The target is a helix-turn-helix domain-containing protein from an Acidobacteriota bacterium, possibly just one domain of it. Its site combines strands and an exposed loop with helices bearing both hydrophobic and charged side chains.

Target sequence: MALWRVKQAAEYLGIRPKTLYEWVRLGRVPYRKIGFNVRFDPEELEQWIEGQSRGSDSGDTNVPRSEAPDSKTLSSLAIDAARVLRDLEKDVGASLSFPQRRKLLELAEKLEQATADLDS

The starting binder has 91 residues: SLEKLYSDLAEAVIEILEEEELDEEVLKKEIGRNFFDFWIQTGGNSASFSVVKERVKSYLLKSGNEEARERFEGLNPFIDLIIEVKKELEQ

Predicted structure:
């Protein structure tokens, strides 16, 4: 059976690819990883949709941040990196060792503090 | 093997870069996440993000997908920062 890429699955579900990436991160949709590639089995998606019809829940809480300044400065990049680390800790923190989790959060904080210093 | 993981990560990054509808914010989130998932899978210190970066660059130069190449070039400062973040995590 041919597996779908994010774009195909998002079109099938009637959502934006960005939303589907978020649902994968939150574990709200059935998916498979082939290497690091996200894939979707159409039959699993169809069965998942049938299950949603009785208890459907709006999983799209991904509000666009209207804060996006145009700047590609070092402080903007540091904030972006910090967000990756914080999202990683939220999504897979239970799979990390306690020292790794602590280091992720400490480094995210350092990156955020570096931007505060630049802004002052 | 590590070589297979390098290839798999590069392919995943390329696939994301070729998704036409993703804006730069989403590209950073997904690509950054893939790099650190790879770091977790490899146990850290033996993994080189620079190897993956060079494989992606080489592929995009050969593929002729100019849009994906330009998006990757726009992400270079972010990826270089992620490489530095990895080094800090490994201290």
């Amino acid at each position: 059976m041919a597996l779908w890429r994010v774009k195909q699955a998002a079109e099938y579900l009637g959502i934006r690819p960005k939303t589907l990436y978020e649902w994968v991160r939150l574990g709200r949709v059935p998916y498979r990883k082939i290497g690091f590639n996200v894939r979707f089995d159409p039959e699993e998606l169809e069965q998942w949709i049938e299950g949603q019809s009785r208890g459907s829940d709006s999983g799209d809480t991904n509000v666009p941040r209207s804060e996006a300044p145009d700047s590609k400065t070092l402080s903007s990049l540091a904030i972006d990196a910090a967000r990756v680390l914080r999202d990683l800790e939220k999504d897979v923190g239970a799979s990390l060792s306690f020292p790794q989790r602590r280091k992720l959060l400490e480094l995210a904080e350092k990156l955020e503090q570096a931007t505060a210093d630049l802004d002052s | 093997s590590l070589e297979k993981l390098y290839s798999d990560l590069a392919e995943a990054v390329i696939e994301i870069l070729e998704e036409e509808e993703l804006d730069e914010e989403v590209l950073k989130k997904e690509i950054g996440r893939n790099f650190f998932d790879f770091w977790i899978q490899t146990g850290g210190n033996s993994a080189s993000f620079s190897v993956v970066k060079e494989r992606v660059k080489s592929y995009l130069l050969k593929s002729g997908n100019e849009e994906a190449r330009e998006r990757f070039e726009g992400l270079n400062p972010f990826i270089d920062l992620i490489i530095e973040v990895k080094k800090e995590l490994e201290q």

All structures and binding effects here are predicted, not measured. Substitutions are always in the binder, and each trial is built on and compared with the best design so far, initially the starting one.

Is predicted binding weaker or stronger with W to N at position 39 and L to V at 89? Weaker. W39 only grazes target Q100, while L89 rests against target K103, L104 and L107. The variant cannot be placed reliably, so the effect of either smaller side chain is unclear.

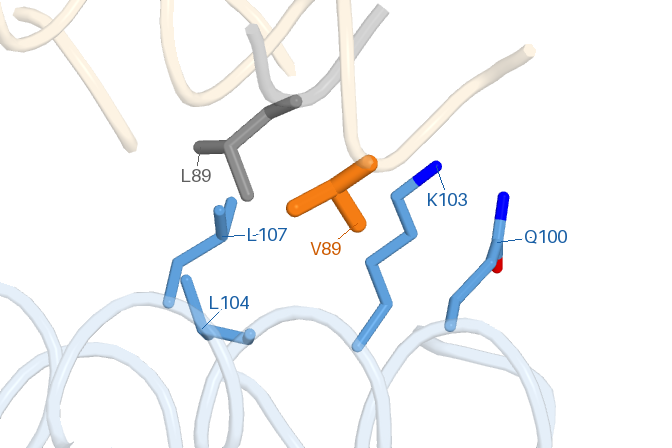
L to V at 89 beside target Q100, K103, L104 and L107, with the old side chain gray, the new orange and target residues blue. Only one of the repeated predictions is pictured each time, with dashes for its possible hydrogen bonds; the text goes by what most predictions agree on, which may be fewer bonds.

Do E to R at position 15 and L to A at 81 weaken or strengthen the modelled association? They weaken it, leaving the pose uncertain. E15 forms salt bridges with target R5 and R39, which would probably repel an arginine. Alanine also offers less surface where L81 meets target L77 and A81.

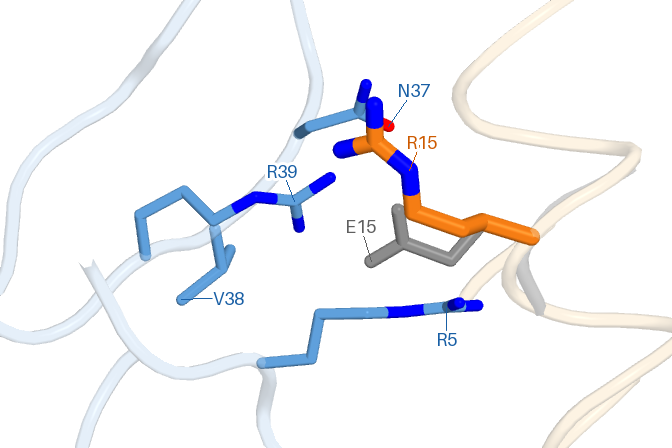
E to R at 15, overlaid on the earlier pose, near target R5 and R39.

Are E to W at position 19 and L to N at 81 expected to enhance or reduce affinity? To reduce it. E19 hardly reaches the target, whereas L81 has nonpolar neighbours that may suit asparagine poorly. No dependable pose emerges to test this.

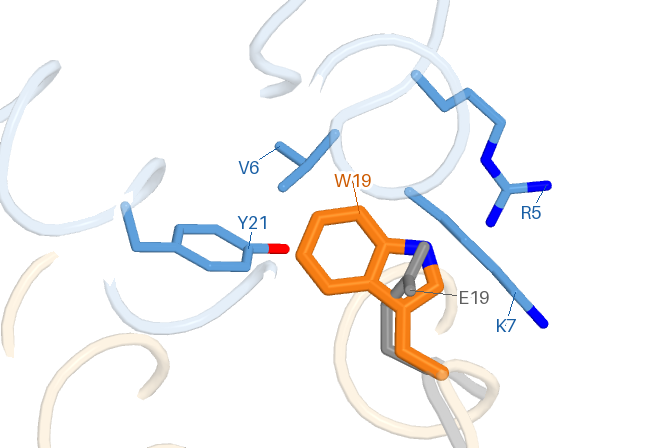
E to W at 19, overlaid on the earlier pose, near target K7 and Y21.

Does the prediction rate K to M at position 28 and K to R at 29 better, worse or tied? Far better. K28 forms a salt bridge with target D80; M28 trades it for packing along target L77, D80, A81 and V84, a largely nonpolar patch. R29, like the lysine, lies near the positive target R25, but adds packing against it and target V84, plus a salt bridge to target D87. Either substitution could drive the gain, and both carry forward.

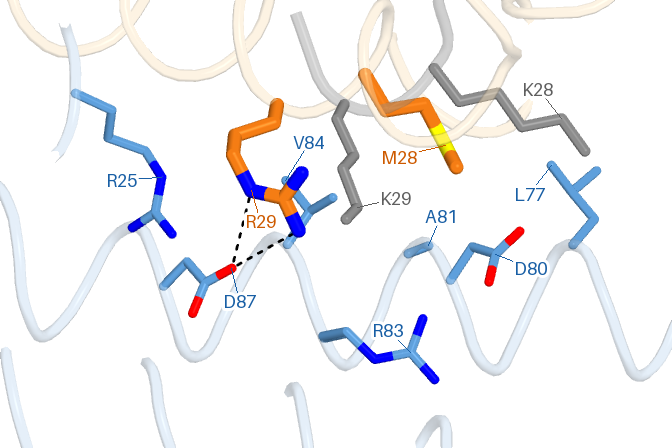
K to M at 28 and K to R at 29 among target R25, L77, D80, A81, V84 and D87.

Is predicted binding better after E to F at position 30 and R to L at 33? No, it is worse. F30 keeps the glutamate's contact with target Y21. R33 leans on target V92, but the shorter leucine only brushes it, so lost reach may contribute.

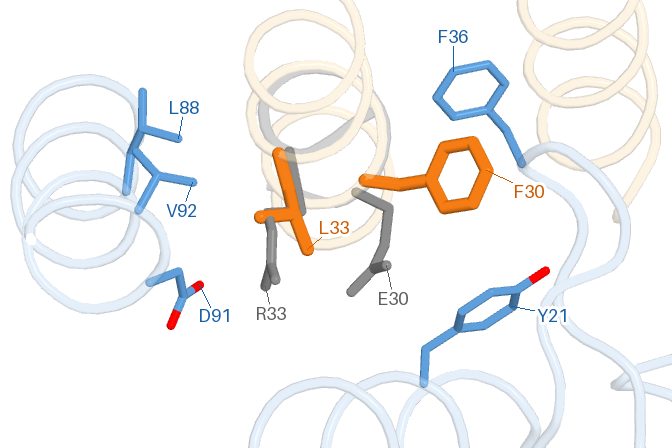
E to F at 30 and R to L at 33, with target Y21, L88, D91 and V92.

Weaker or stronger in the model: L to G at position 9 and D to E at 37? Weaker. Both original residues touch target F36. Glycine nearly abandons that ring, and E37 exchanges it for a salt bridge with target K33, apparently too little compensation.

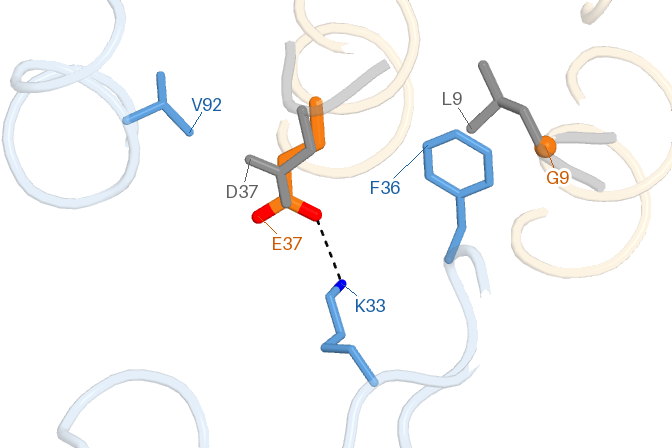
L to G at 9 and D to E at 37, with target K33 and F36.

Do F to Q at position 78 and E to N at 88 weaken or strengthen the predicted association? They weaken it greatly, and no trustworthy pose remains. F78 covers target A81 and V84, while E88 pairs with target K103. The variant plausibly sacrifices both hydrophobic packing and charge attraction.

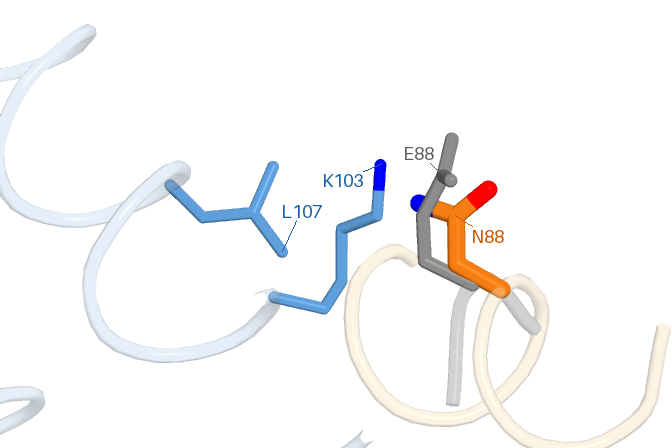
E to N at 88, overlaid on the earlier pose, beside target K103 and L107.

Should E to Y at position 15 and R to V at 33 enhance or reduce affinity? A large reduction is expected, with the binder's placement unresolved. Tyrosine lacks the charge that pairs with target R5 and R39, and valine may fall short of target V92.

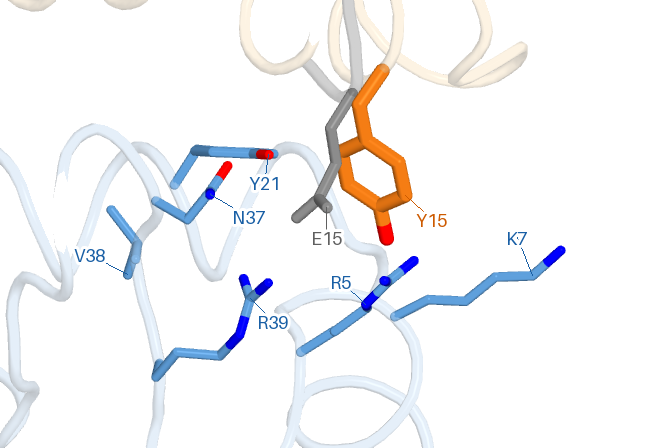
E to Y at 15 near target R5 and R39.

Better, worse or tied by prediction: L to V at position 22 and M to L at 28? Far worse. L22 nestles against target P17, K18 and Y21, and M28 stretches from target L77 to V84. Both replacements remain hydrophobic, so length and branching may matter, though the pose is too uncertain to tell.

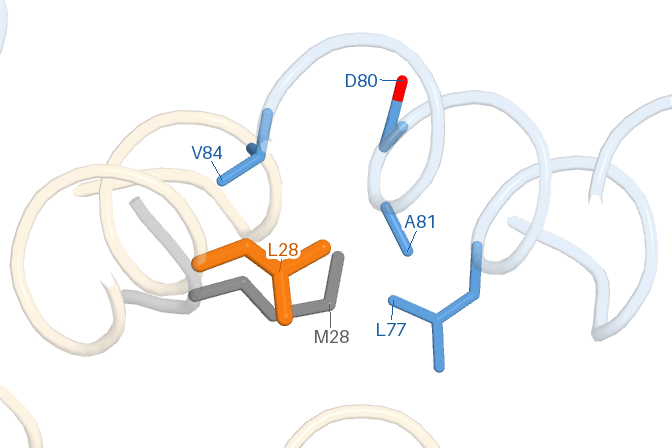
M to L at 28 beside target L77, D80, A81 and V84.

Is computed binding better after R to K at position 29 and L to K at 81? No, it is much worse, with no settled pose. The earlier lysine at 29 lacked arginine's bridge to target D87, and K81 puts a charge where leucine touches the nonpolar target L85.

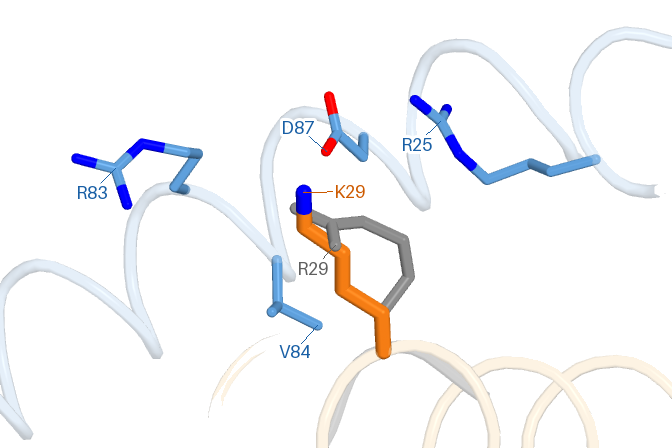
R to K at 29, overlaid on the earlier pose, near target R25, V84 and D87.

Is predicted binding weaker or stronger with R to L at position 33 and L to I at 89? Much weaker. L33 contacts target L88 and D91 instead of V92. I89 still touches target Q100 but loses the backbone hydrogen bond to it and the packing against target K103, perhaps because isoleucine branches closer to the backbone.

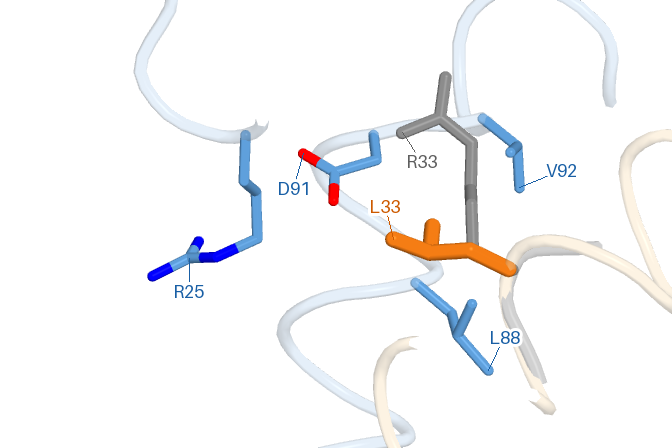
R to L at 33 among target L88, D91 and V92.

Do L to F at position 22 and E to L at 25 weaken or strengthen the modelled association? They weaken it sharply. F22 retains target Y21 but loses P17 and K18, suggesting the ring fits poorly. L25 still lies against target D80 and R83, without glutamate's repulsion from the first or salt bridge to the second.

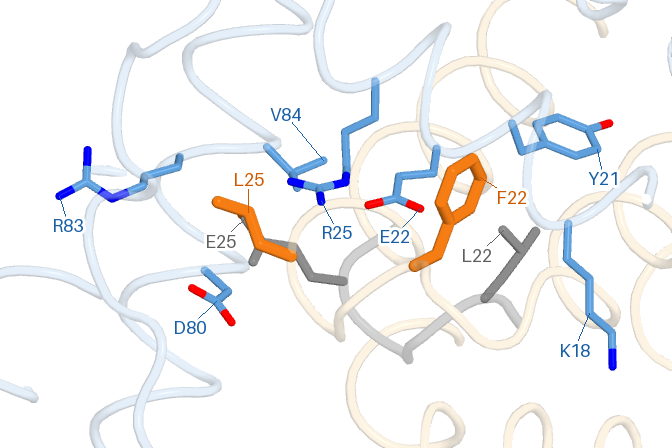
L to F at 22 and E to L at 25, with target K18, Y21, D80 and R83.

Are D to M at position 8 and E to Y at 15 expected to enhance or reduce affinity? To reduce it greatly, leaving no reliable pose. D8 touches target F36, which methionine might seem to suit. Losing the E15 salt bridges is the likelier cost, though it is not isolated.

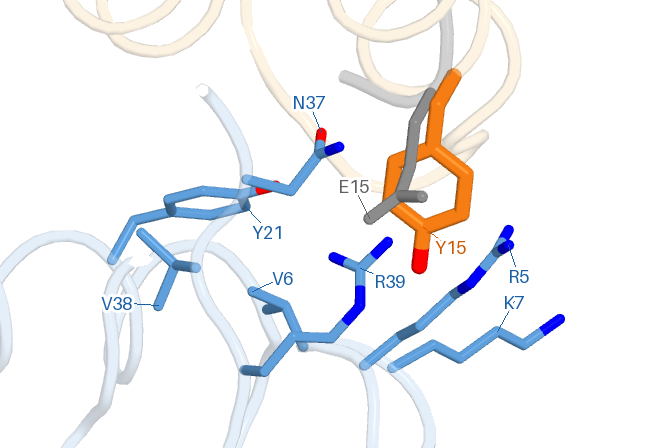
E to Y at 15 with target R5, K7, N37 and R39.

Does the model rate E to T at position 21 and R to A at 33 better, worse or tied? Far worse. T21 nearly loses the glutamate's contact with target P17, and A33 gives up target V92, merely skimming L88. Both side chains appear too short.

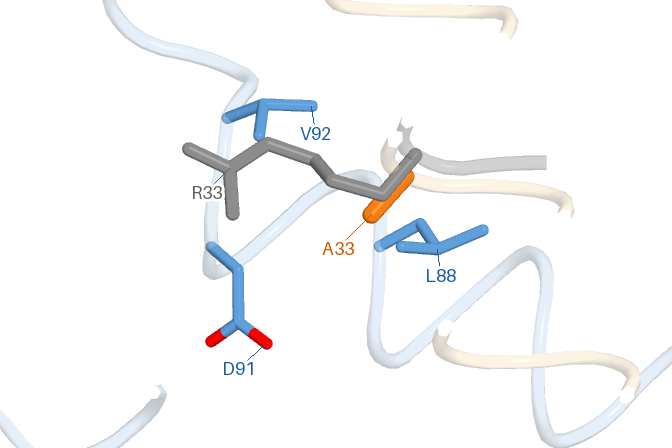
R to A at 33 near target L88, D91 and V92.

Is predicted binding better after F to Y at position 78 and V to A at 85? No, it is far worse. Y78 keeps target A81 but moves from V84 toward L74, L77 and A78. A85 largely withdraws from target L85 and L107, which valine covers, possibly leaving a hydrophobic gap.

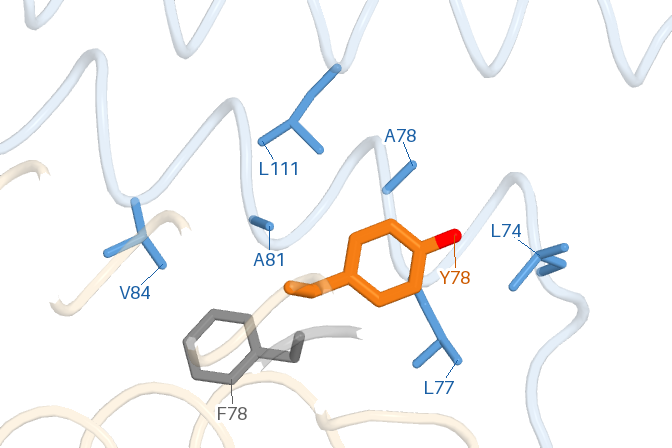
F to Y at 78 among target L74, L77, A78, A81 and V84.

Weaker or stronger by prediction: E to I at position 19 and D to E at 37? Much weaker. I19 gains packing on target P17, K18 and Y21, but binder L22 loses target P17 and binder D23 loses its salt bridge to target K18. The newcomer may displace its neighbours. E37 again trades target F36 for K33.

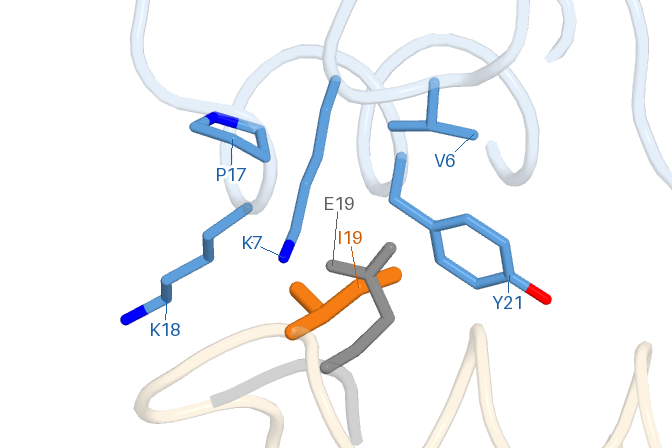
E to I at 19 beside target P17, K18 and Y21.

Do E to N at position 15 and E to L at 24 weaken or strengthen the computed association? They weaken it. L24 touches target L77, as the glutamate does. N15 replaces the salt bridges to target R5 and R39 with a hydrogen bond to target N37, probably a poor exchange.

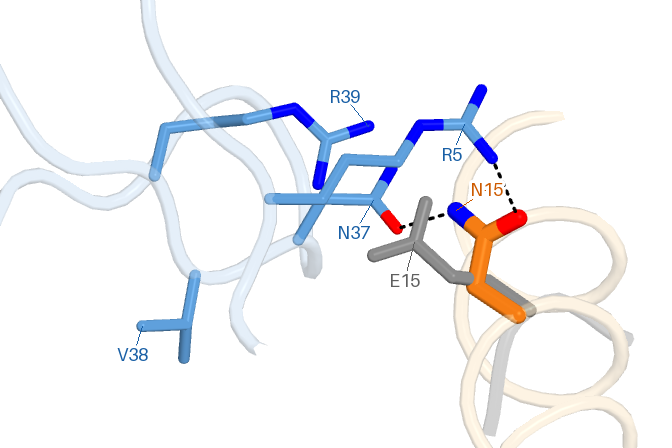
E to N at 15 near target R5, N37 and R39.

Should D to F at position 23 and D to Y at 37 enhance or reduce affinity? A steep reduction is expected, and the pose becomes doubtful. Phenylalanine cannot reproduce the D23 salt bridge to target K18, and tyrosine may crowd target F36, which D37 touches.

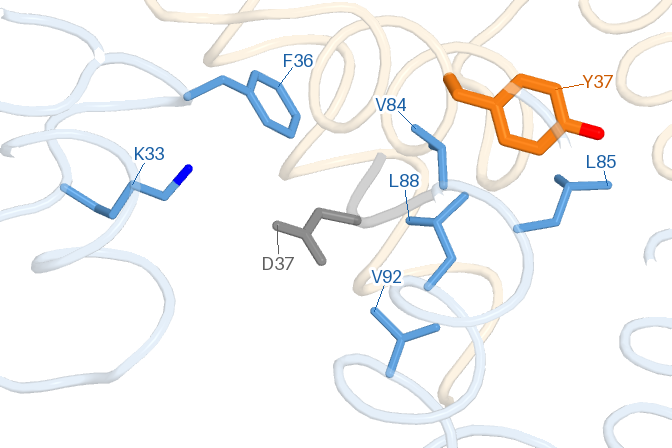
D to Y at 37, overlaid on the earlier pose, near target K33 and F36.

Better, worse or tied in the prediction: E to P at position 20 and E to F at 25? Better, and both carry forward. F25 gives up the salt bridge to target R83 but removes the repulsion from target D80, packs against both and reaches target V84. Leucine here did not reach that valine, although its trial also altered position 22. Neither residue at 20 contacts the target steadily, but proline may stiffen the loop, so the credit cannot be divided.

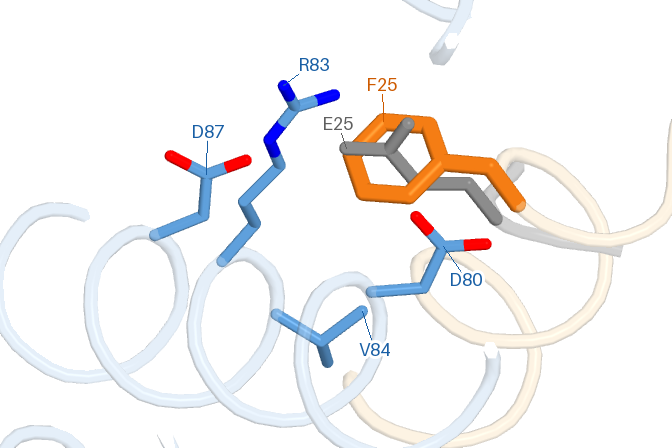
E to F at 25 among target D80, R83, V84 and D87.

The best design overall carries P20, F25, M28 and R29. It has a confidently modelled interface and is predicted to bind far better than the start.

Final sequence: SLEKLYSDLAEAVIEILEEPELDEFVLMREIGRNFFDFWIQTGGNSASFSVVKERVKSYLLKSGNEEARERFEGLNPFIDLIIEVKKELEQ

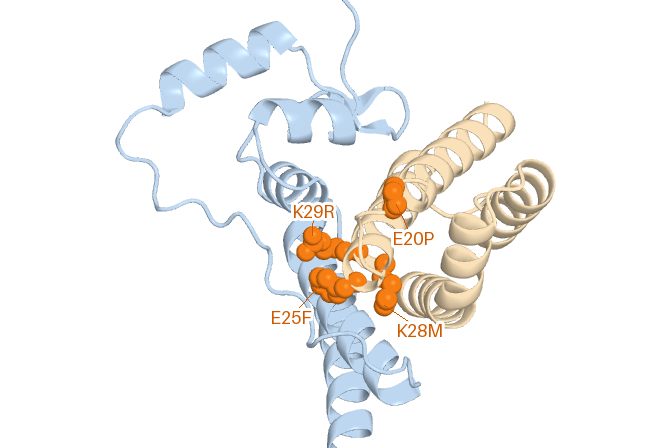
The final complex, with the target pale blue, the binder pale orange and side chains that differ from the start as orange spheres.

Since every trial pairs substitutions, preferences at single positions remain inferences. The predictions favor hydrophobic coverage of the target helix from L77 to V84, supplied by binder F25, M28 and F78. They also favor leucine at 22 against target P17, K18 and Y21, a long side chain at 33 reaching target V92, valine at 85 against target L85 and L107, and leucine at 89 beside target Q100 and K103. Binder L9 and D37 help enclose target F36.

Around that packing, the predictions favor complementary charges: binder E15 with target R5 and R39, binder D23 with target K18, binder R29 with target E22 and D87, and binder E88 with target K103. They disfavor removing the acid at 15, shortening 9, 33 or 85, making 81 small or polar, and enlarging 37. Even conservative hydrophobic swaps at 22, 28 and 89 appear only in variants predicted to bind less well, suggesting that shape matters alongside hydrophobicity.